Client: What is the target?

Consultant: A cyanovirin-N domain-containing protein from Desulfovibrionaceae, possibly just one domain of it. The site is a stretch of helix and loop from the twenties to the mid-thirties of its sequence, beside a helical patch near the C-terminus.

Client: The target sequence is: MYKIILTTILTLLMSAHTGLCENLCDQIYNSDLYHLCSDEPELIKNGDLRNLGMGQCNLIENENIYYYCKGDNGQIIDRNWRALADGNCHLISGDQGLYYYCKKKINKKPR

Our starting antibody Fv is: VH: EVQLQESGPSLVKPSQTLSLTCSVTGDSVTSGLWNWIRKFPGNKLEYMGYIDSSGNAAYNPSLESRISITRDTSKNQYYLQLNSVTTEDTATYFCARFYEDPADEYWGQGTTLTVSS VL: QAVVTQESALTTSPGETVTLTCRSSTGAITEDNIVNWVQEKPDHLFTGLIGGKNNRVPGVPARFSGSLIGDKAALTITGAQTEDEAIYFCALLYKLHFVFGGGTKLTVL

This is the structural model for those sequences.
Amino acid sequence: MYKIILTTILTLLMSAHTGLCENLCDQIYNSDLYHLCSDEPELIKNGDLRNLGMGQCNLIENENIYYYCKGDNGQIIDRNWRALADGNCHLISGDQGLYYYCKKKINKKPR
Amino acid sequence: EVQLQESGPSLVKPSQTLSLTCSVTGDSVTSGLWNWIRKFPGNKLEYMGYIDSSGNAAYNPSLESRISITRDTSKNQYYLQLNSVTTEDTATYFCARFYEDPADEYWGQGTTLTVSS
Amino acid sequence: QAVVTQESALTTSPGETVTLTCRSSTGAITEDNIVNWVQEKPDHLFTGLIGGKNNRVPGVPARFSGSLIGDKAALTITGAQTEDEAIYFCALLYKLHFVFGGGTKLTVL
Repeated sequence: MYKIILTTILTLLMSAHTGLCENLCDQIYNSDLYHLCSDEPELIKNGDLRNLGMGQCNLIENENIYYYCKGDNGQIIDRNWRALADGNCHLISGDQGLYYYCKKKINKKPR
Repeated sequence: EVQLQESGPSLVKPSQTLSLTCSVTGDSVTSGLWNWIRKFPGNKLEYMGYIDSSGNAAYNPSLESRISITRDTSKNQYYLQLNSVTTEDTATYFCARFYEDPADEYWGQGTTLTVSS
Repeated sequence: QAVVTQESALTTSPGETVTLTCRSSTGAITEDNIVNWVQEKPDHLFTGLIGGKNNRVPGVPARFSGSLIGDKAALTITGAQTEDEAIYFCALLYKLHFVFGGGTKLTVL
């Protein structure tokens, strides 16, 4: 009884929240990050971001993006990419595209 | 202080290509989001598109088939090209810088362009 | 295609508080949306007022503020002045471009 009720309430809350978050990518200025957020990696012009979107981590030249792709968060030096990897979107500054990408990702991840 | 100034012809014939220049001082065109907006007779604004810090352009879908936005970083300028103009393209054209954080918005004075035979 | 709707005209008096609104056809405007507010005075003088997440552009008087009211973006002028008579536009960022509203003509009598 309690587990069924909790699951239903959580599903309703997640559904409402997920519905609102579907527009997060629409707020991105940077076209490459917009396409990364929208799961359109073939339209990304920046090579590293396109390889990230394609899951081709070994083709990524930027070390921070490479380690983010591999899931090796401890090796990420760049503050914004580290915040993205840790799910701390509020710590991303000076890159609104990465901020919205981060918010999109944490709203879609299971608990 | 960022300043933007539009320049280009004031009259273009139908079917020709409109070409405008925005000259920027006070910051680099590689920093921020650099936009073109036009105002029609009747006071309606239309956002046309931008070029970003990486040199990638994005456009209003209604214009995508005929618009191009480019830049020259050595001259600190960015450009609007609109192909196959008609009298419906008669407007005052503005370049503008938008940036979210900090809030940063600067407009040029505008340049009026008439499309007429 | 997104459509942004504003009041066509509003009238206020010096010293009064007036609120202009901005509504989107794509759904509720939330704190996650990017909305710009710009003032137009005669001779095509455009002045940015509010940008990003309701941040006042540097140099804009403190009487101008941006907020959310229900599902709309709002521009509030607290203690309107005669020089605030102008046309006010909002612009909503949507899929790599801004969509402008039709503008609100504010008269201060």

How should I read your answers?

Consultant: Every structure and binding effect here is computed, and none is measured. Numbering runs sequentially along each chain, not by an antibody scheme. Binder residues carry VH or VL, and bare ones are the target's. Each design makes one swap in the template, our best sequence so far.

Client: VH D52, in CDR-H2, only grazes N30 and S31. Does VH D52→L weaken the interaction?

Consultant: No, predicted binding is essentially unaffected. Leucine rests against Y29 and N30, but VH N56 loses its hydrogen bond to D32, perhaps cancelling the gain. The template stays.

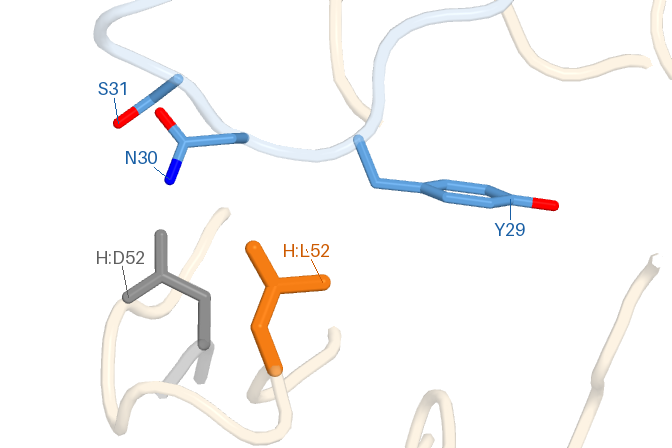
VH D52→L beside Y29, N30 and S31, with the old side chain gray, the new one orange and target residues blue. Here and below, any dashes link polar atoms that lie close in one sampled model; the description keeps to bonds found in a majority of the models.

Client: VL L96, in CDR-L3, lies against Y29, S31 and Y34. Predict the effect of VL L96→F on complex formation.

Consultant: It is predicted to be disfavoured. No reliable pose emerges, so I can only guess that the ring fits this spot poorly. We keep leucine.

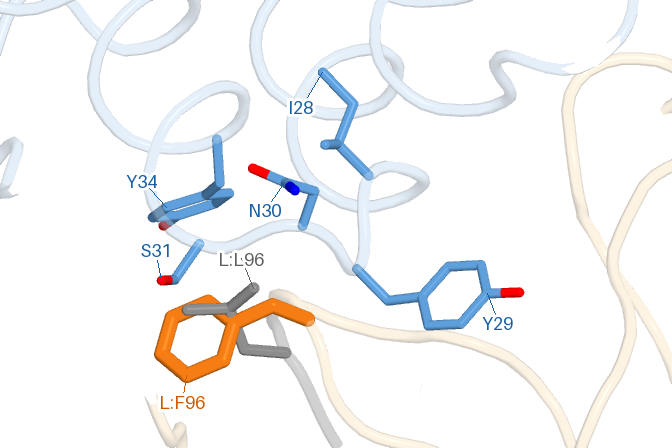
VL L96→F with Y29, S31 and Y34.

Client: VL I34, in CDR-L1, touches Q27 and Y100, and its backbone hydrogen-bonds to Q27. Is VL I34→R a downgrade?

Consultant: No, a lateral move in the predictions. Arginine touches and hydrogen-bonds to Y100 but gives up Q27, apparently an even trade. Isoleucine stays.

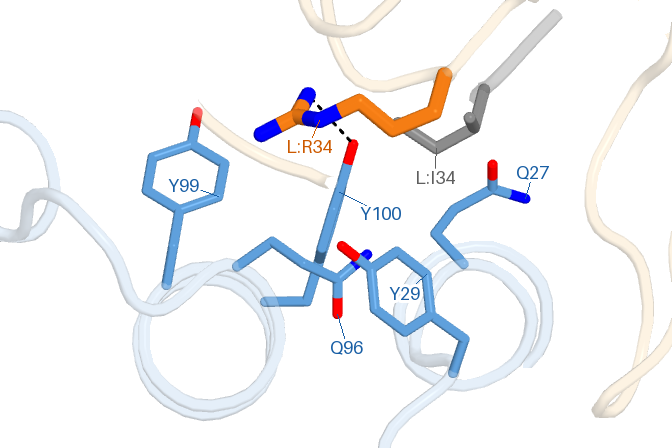
VL I34→R with Q27 and Y100.

Client: VL Y94, in CDR-L3, leans on D26. Does VL Y94→L weaken the interaction?

Consultant: No, it is predicted to be about the same. Leucine merely brushes D26 and Q27, and VL N33 stops packing against Q27, so those contacts probably contribute little. We leave the template alone.

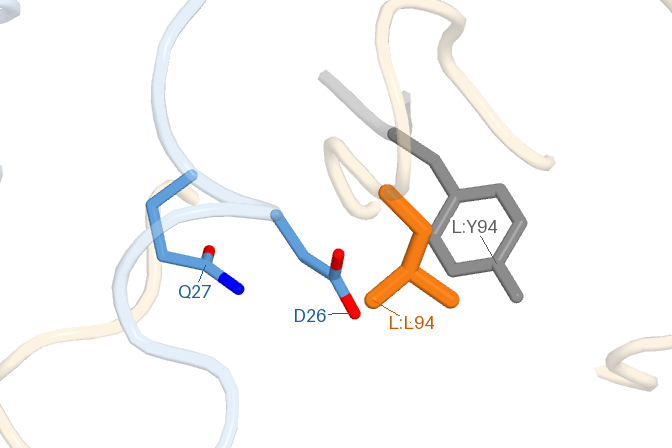
VL Y94→L with D26 and Q27.

Client: Back to VH D52, with its faint touch on N30 and S31. What does VH D52→E do to complex formation?

Consultant: It is predicted to be favoured. Glutamate packs against N30 and hydrogen-bonds to the S31 backbone, though VL K53 loses its bond to Y99. The extra methylene probably brings the carboxylate within reach. This design becomes the template.

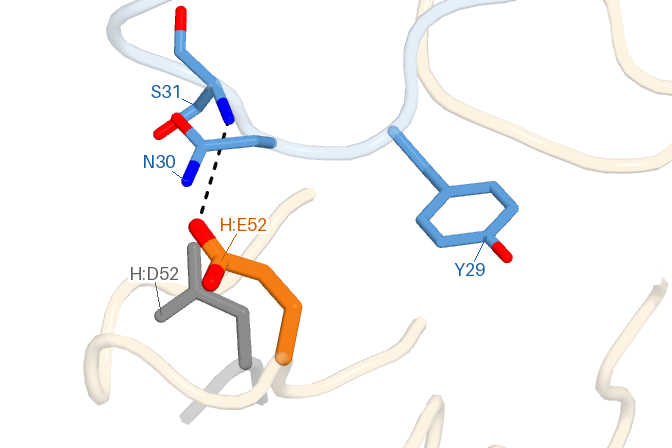
VH D52→E with Y29, N30 and S31.

Client: VL H97, in CDR-L3, has no lasting contact with the target. Should we consider VL H97→S a downgrade?

Consultant: No, it is predicted to be a sideways step. Serine makes no stable contact either, which likely explains the indifference. Histidine remains.

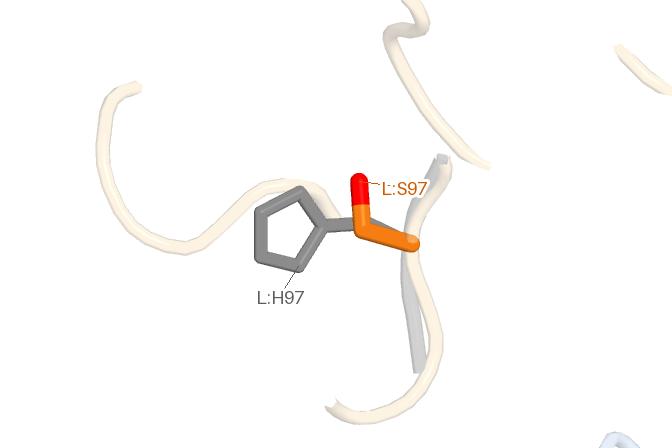
VL H97→S, with no target residue near enough to draw.

Client: VH N56, in CDR-H2, hydrogen-bonds to S31 and D32. Does VH N56→Y weaken the interaction?

Consultant: Yes, predicted binding is much weaker, with no trustworthy pose. A bulky ring presumably cannot reproduce the small amide's bonds. We discard it.

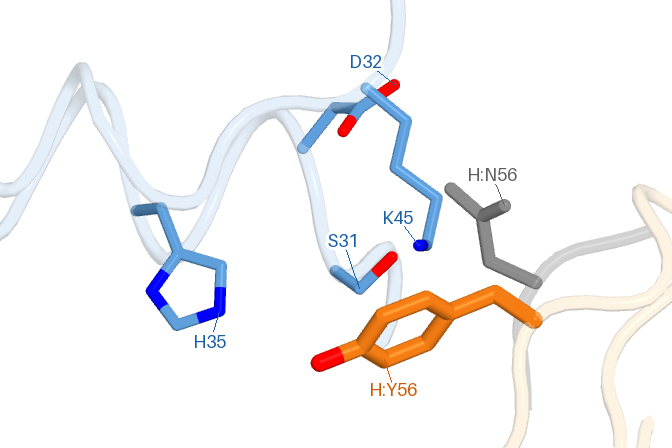
VH N56→Y with S31, D32, H35 and K45.

Client: And for that same partner of S31 and D32, how does VH N56→D affect complex formation?

Consultant: It is predicted to be disfavoured. Aspartate keeps the S31 bond and gains a salt bridge to K45, but sits close to the negative D32. VH E52 also trades its S31 backbone bond for one to N30. Repulsion where the amide could donate a hydrogen bond probably outweighs the bridge, so asparagine stays.

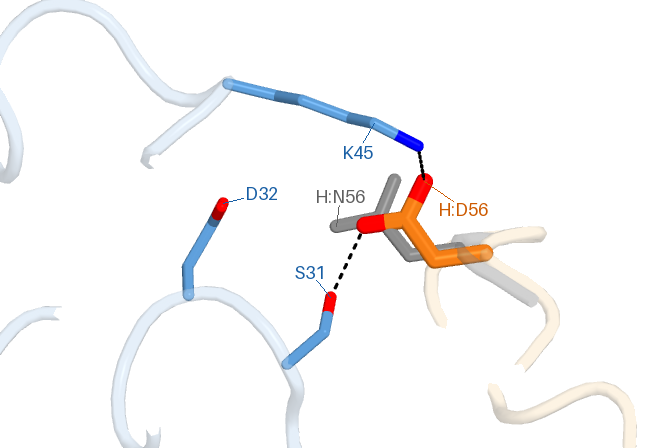
VH N56→D with S31, D32 and K45.

Client: VH E100, in CDR-H3, just skims Y29 and Q96. Is VH E100→Y a downgrade?

Consultant: No, essentially a lateral move as modelled. Tyrosine packs against both, and the contacts don't explain why that earns nothing. The template is unchanged.

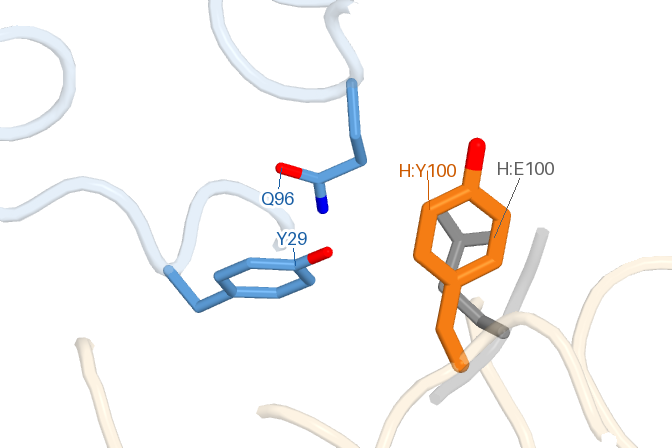
VH E100→Y with Y29 and Q96.

Client: VL K95, in CDR-L3, lies along D26 and Y34 and shares a backbone-to-backbone hydrogen bond with D26. Does VL K95→H weaken the interaction?

Consultant: Yes, it is predicted to. Histidine hydrogen-bonds to D26, but the packing and backbone pairing go, as does the bond from VH N56 to D32. Lysine's long, flexible chain probably spans this surface better, and we keep it.

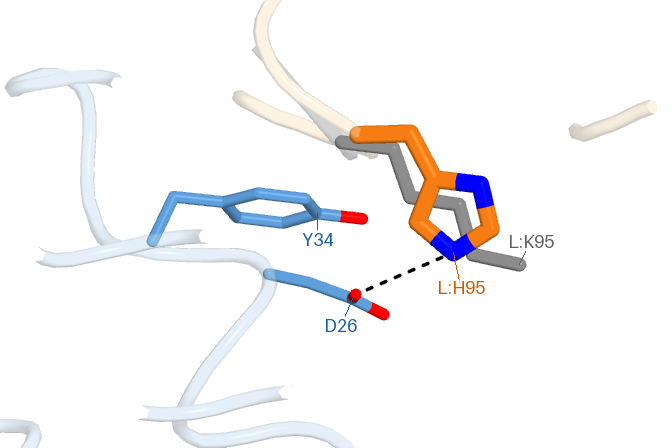
VL K95→H with D26 and Y34.

Client: Returning to VL L96, against Y29, S31 and Y34, predict complex formation with VL L96→D.

Consultant: It is predicted to be strongly disfavoured, and the pose is unresolved. Placing a charge between two tyrosines, away from water, is likely costly. We drop it.

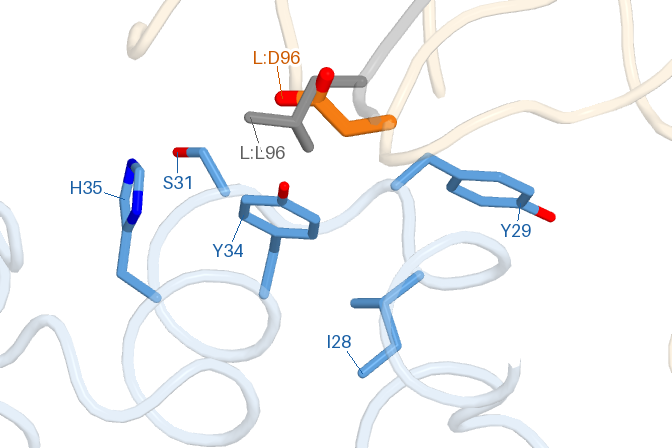
VL L96→D, laid onto the template's pose, with Y29, S31 and Y34.

Client: Is VL L96→G, facing those same three residues, a downgrade?

Consultant: Yes, a large predicted downgrade, again without a dependable pose. Glycine offers no side chain to pack and may loosen the loop. Leucine stays.

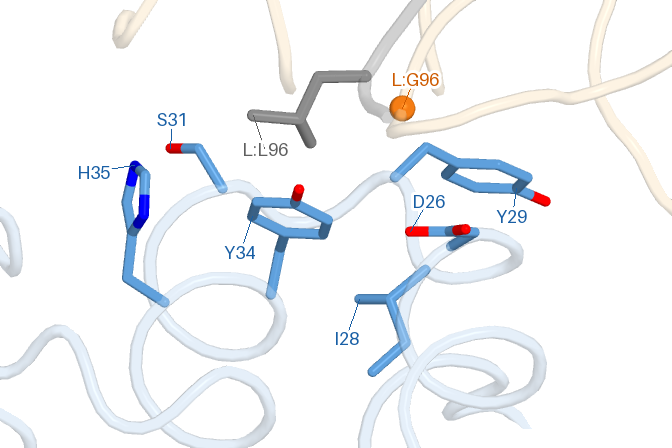
VL L96→G, laid onto the template's pose, with Y29, S31 and Y34.

Client: At VL K95, which touches D26 and Y34, does VL K95→Q weaken the interaction?

Consultant: Yes, in the predictions. No pose is reliable enough to read. Glutamine and histidine are both shorter than lysine and lack its firm positive charge, either of which may matter beside the acidic D26. Lysine remains.

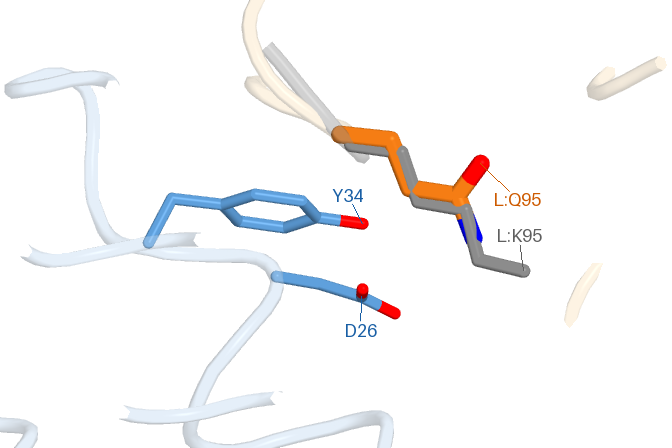
VL K95→Q with D26 and Y34.

Client: VL N33, in CDR-L1, touches and hydrogen-bonds to Q27. What do you expect of VL N33→H for complex formation?

Consultant: It is predicted to be favoured. Histidine gives up that bond but packs against both N23 and Q27, and the wider coverage may be the gain. Elsewhere, VL K53 regains Y99, while the VH N56 bond to D32 and the VL K95 backbone bond to D26 lapse. This is the new template.

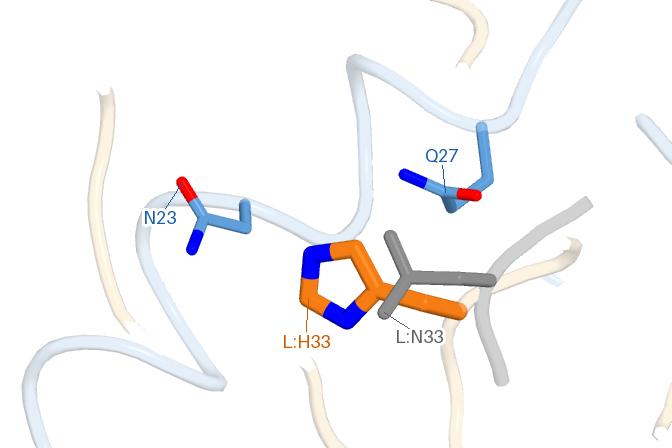
VL N33→H with N23 and Q27.

Client: VL L96 still meets Y29, S31 and Y34. Should VL L96→M count as a downgrade?

Consultant: Yes, a large one by prediction. Methionine keeps S31 and Y34 but misses Y29, and VL K95 comes off Y34 while recovering its backbone bond. Being nonpolar seems insufficient, so leucine's branched shape probably matters. We keep it.

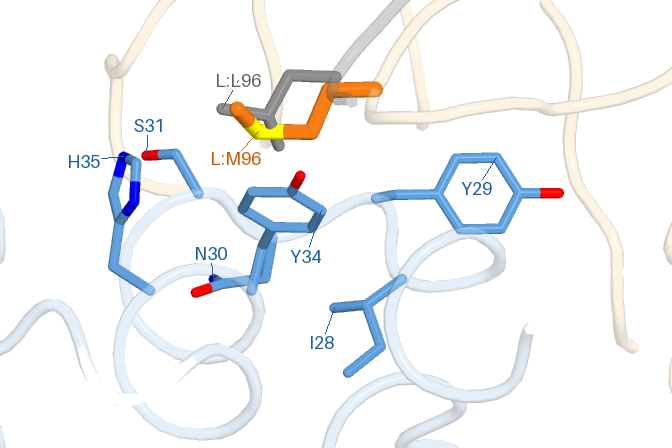
VL L96→M with Y29, S31 and Y34.

Client: VH E52 hydrogen-bonds to the S31 backbone. Does VH E52→Q weaken the interaction?

Consultant: Yes, predicted binding weakens. Glutamine makes the same bond, though VH Y50 stops packing against Y29. The contacts explain little, but a charged acceptor may hold the backbone better than a neutral one. Glutamate stays.

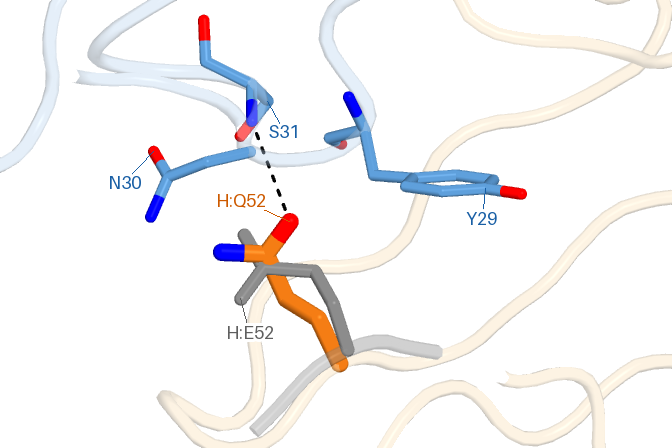
VH E52→Q with Y29, N30 and S31.

Client: VL L93, in CDR-L3, sits against Q27 and Y29. Predict the effect of VL L93→W on complex formation.

Consultant: It is predicted to be strongly favoured. Tryptophan keeps both contacts and adds a hydrogen bond to the I28 backbone, probably because the indole combines a broad face with an NH donor. Around it, VH E100 settles against Y29 as VH Y50 and VL L96 stop packing there. VH E52 bonds to N30, and VH N56 switches from S31 to D32. We adopt it as the template.

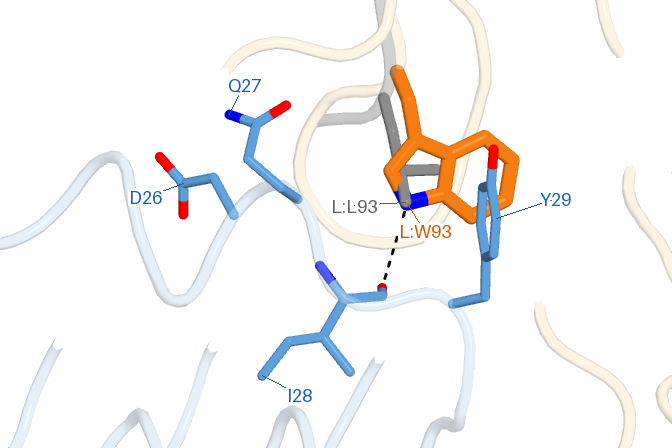
VL L93→W with Q27, I28 and Y29.

Client: VL L96 now touches just S31 and Y34. On this template, is VL L96→F a downgrade?

Consultant: Yes, a large predicted downgrade. Phenylalanine touches only Y34, VH E52 loses its bonds to S31, and VH N56 shifts from D32 to S31. The ring likely disturbs the fit of neighbouring CDR-H2. Leucine stays.

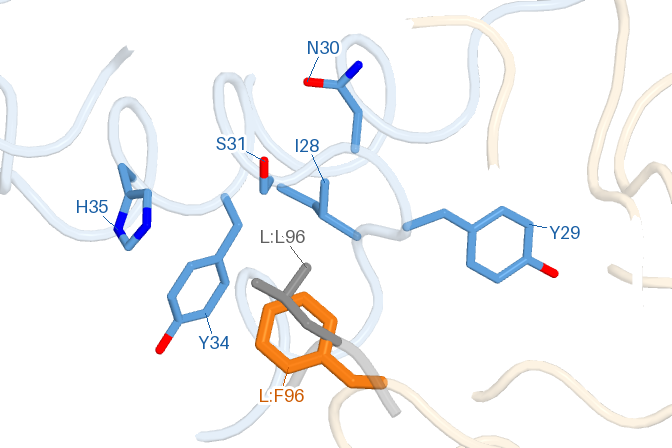
VL L96→F on the updated template, with S31 and Y34.

Client: Which design is best overall?

Consultant: The one combining VH D52→E, VL N33→H and VL L93→W. It is predicted to bind far better than the start, with a confidently modelled interface.

Its sequence is: VH: EVQLQESGPSLVKPSQTLSLTCSVTGDSVTSGLWNWIRKFPGNKLEYMGYIESSGNAAYNPSLESRISITRDTSKNQYYLQLNSVTTEDTATYFCARFYEDPADEYWGQGTTLTVSS VL: QAVVTQESALTTSPGETVTLTCRSSTGAITEDHIVNWVQEKPDHLFTGLIGGKNNRVPGVPARFSGSLIGDKAALTITGAQTEDEAIYFCALWYKLHFVFGGGTKLTVL

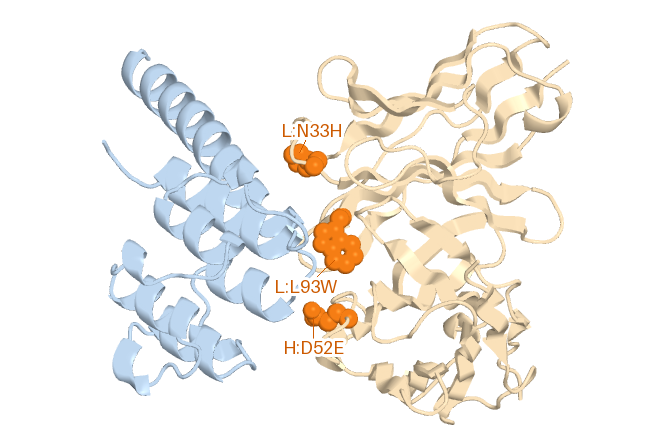
The whole final complex, with the target pale blue, the binder pale orange and side chains that differ from the start as orange spheres.

Client: So what does this target want from a binder?

Consultant: The predictions favour a close fit along N23 to Y34. That means tryptophan at VL 93 to cover Q27 and Y29 and bond to the I28 backbone, leucine at VL 96 against S31 and Y34, lysine at VL 95 along D26, and histidine at VL 33 over N23 and Q27. In VH, they favour a long acid at 52 for N30 and S31, and a small neutral amide at 56 facing D32.

VH L33 and VH Y50 also engage Y29, and VL D32 forms a salt bridge with K103, but their importance is untested. VL 34, VL 94, VL 97 and VH 100 each tolerate the one swap tried, without gain.

The predictions argue against an acid or a bulky ring at VH 56, glutamine at VH 52, and histidine or glutamine at VL 95. Above all, avoid disturbing VL L96, where aromatic, acidic, unbranched and absent side chains all lower predicted binding.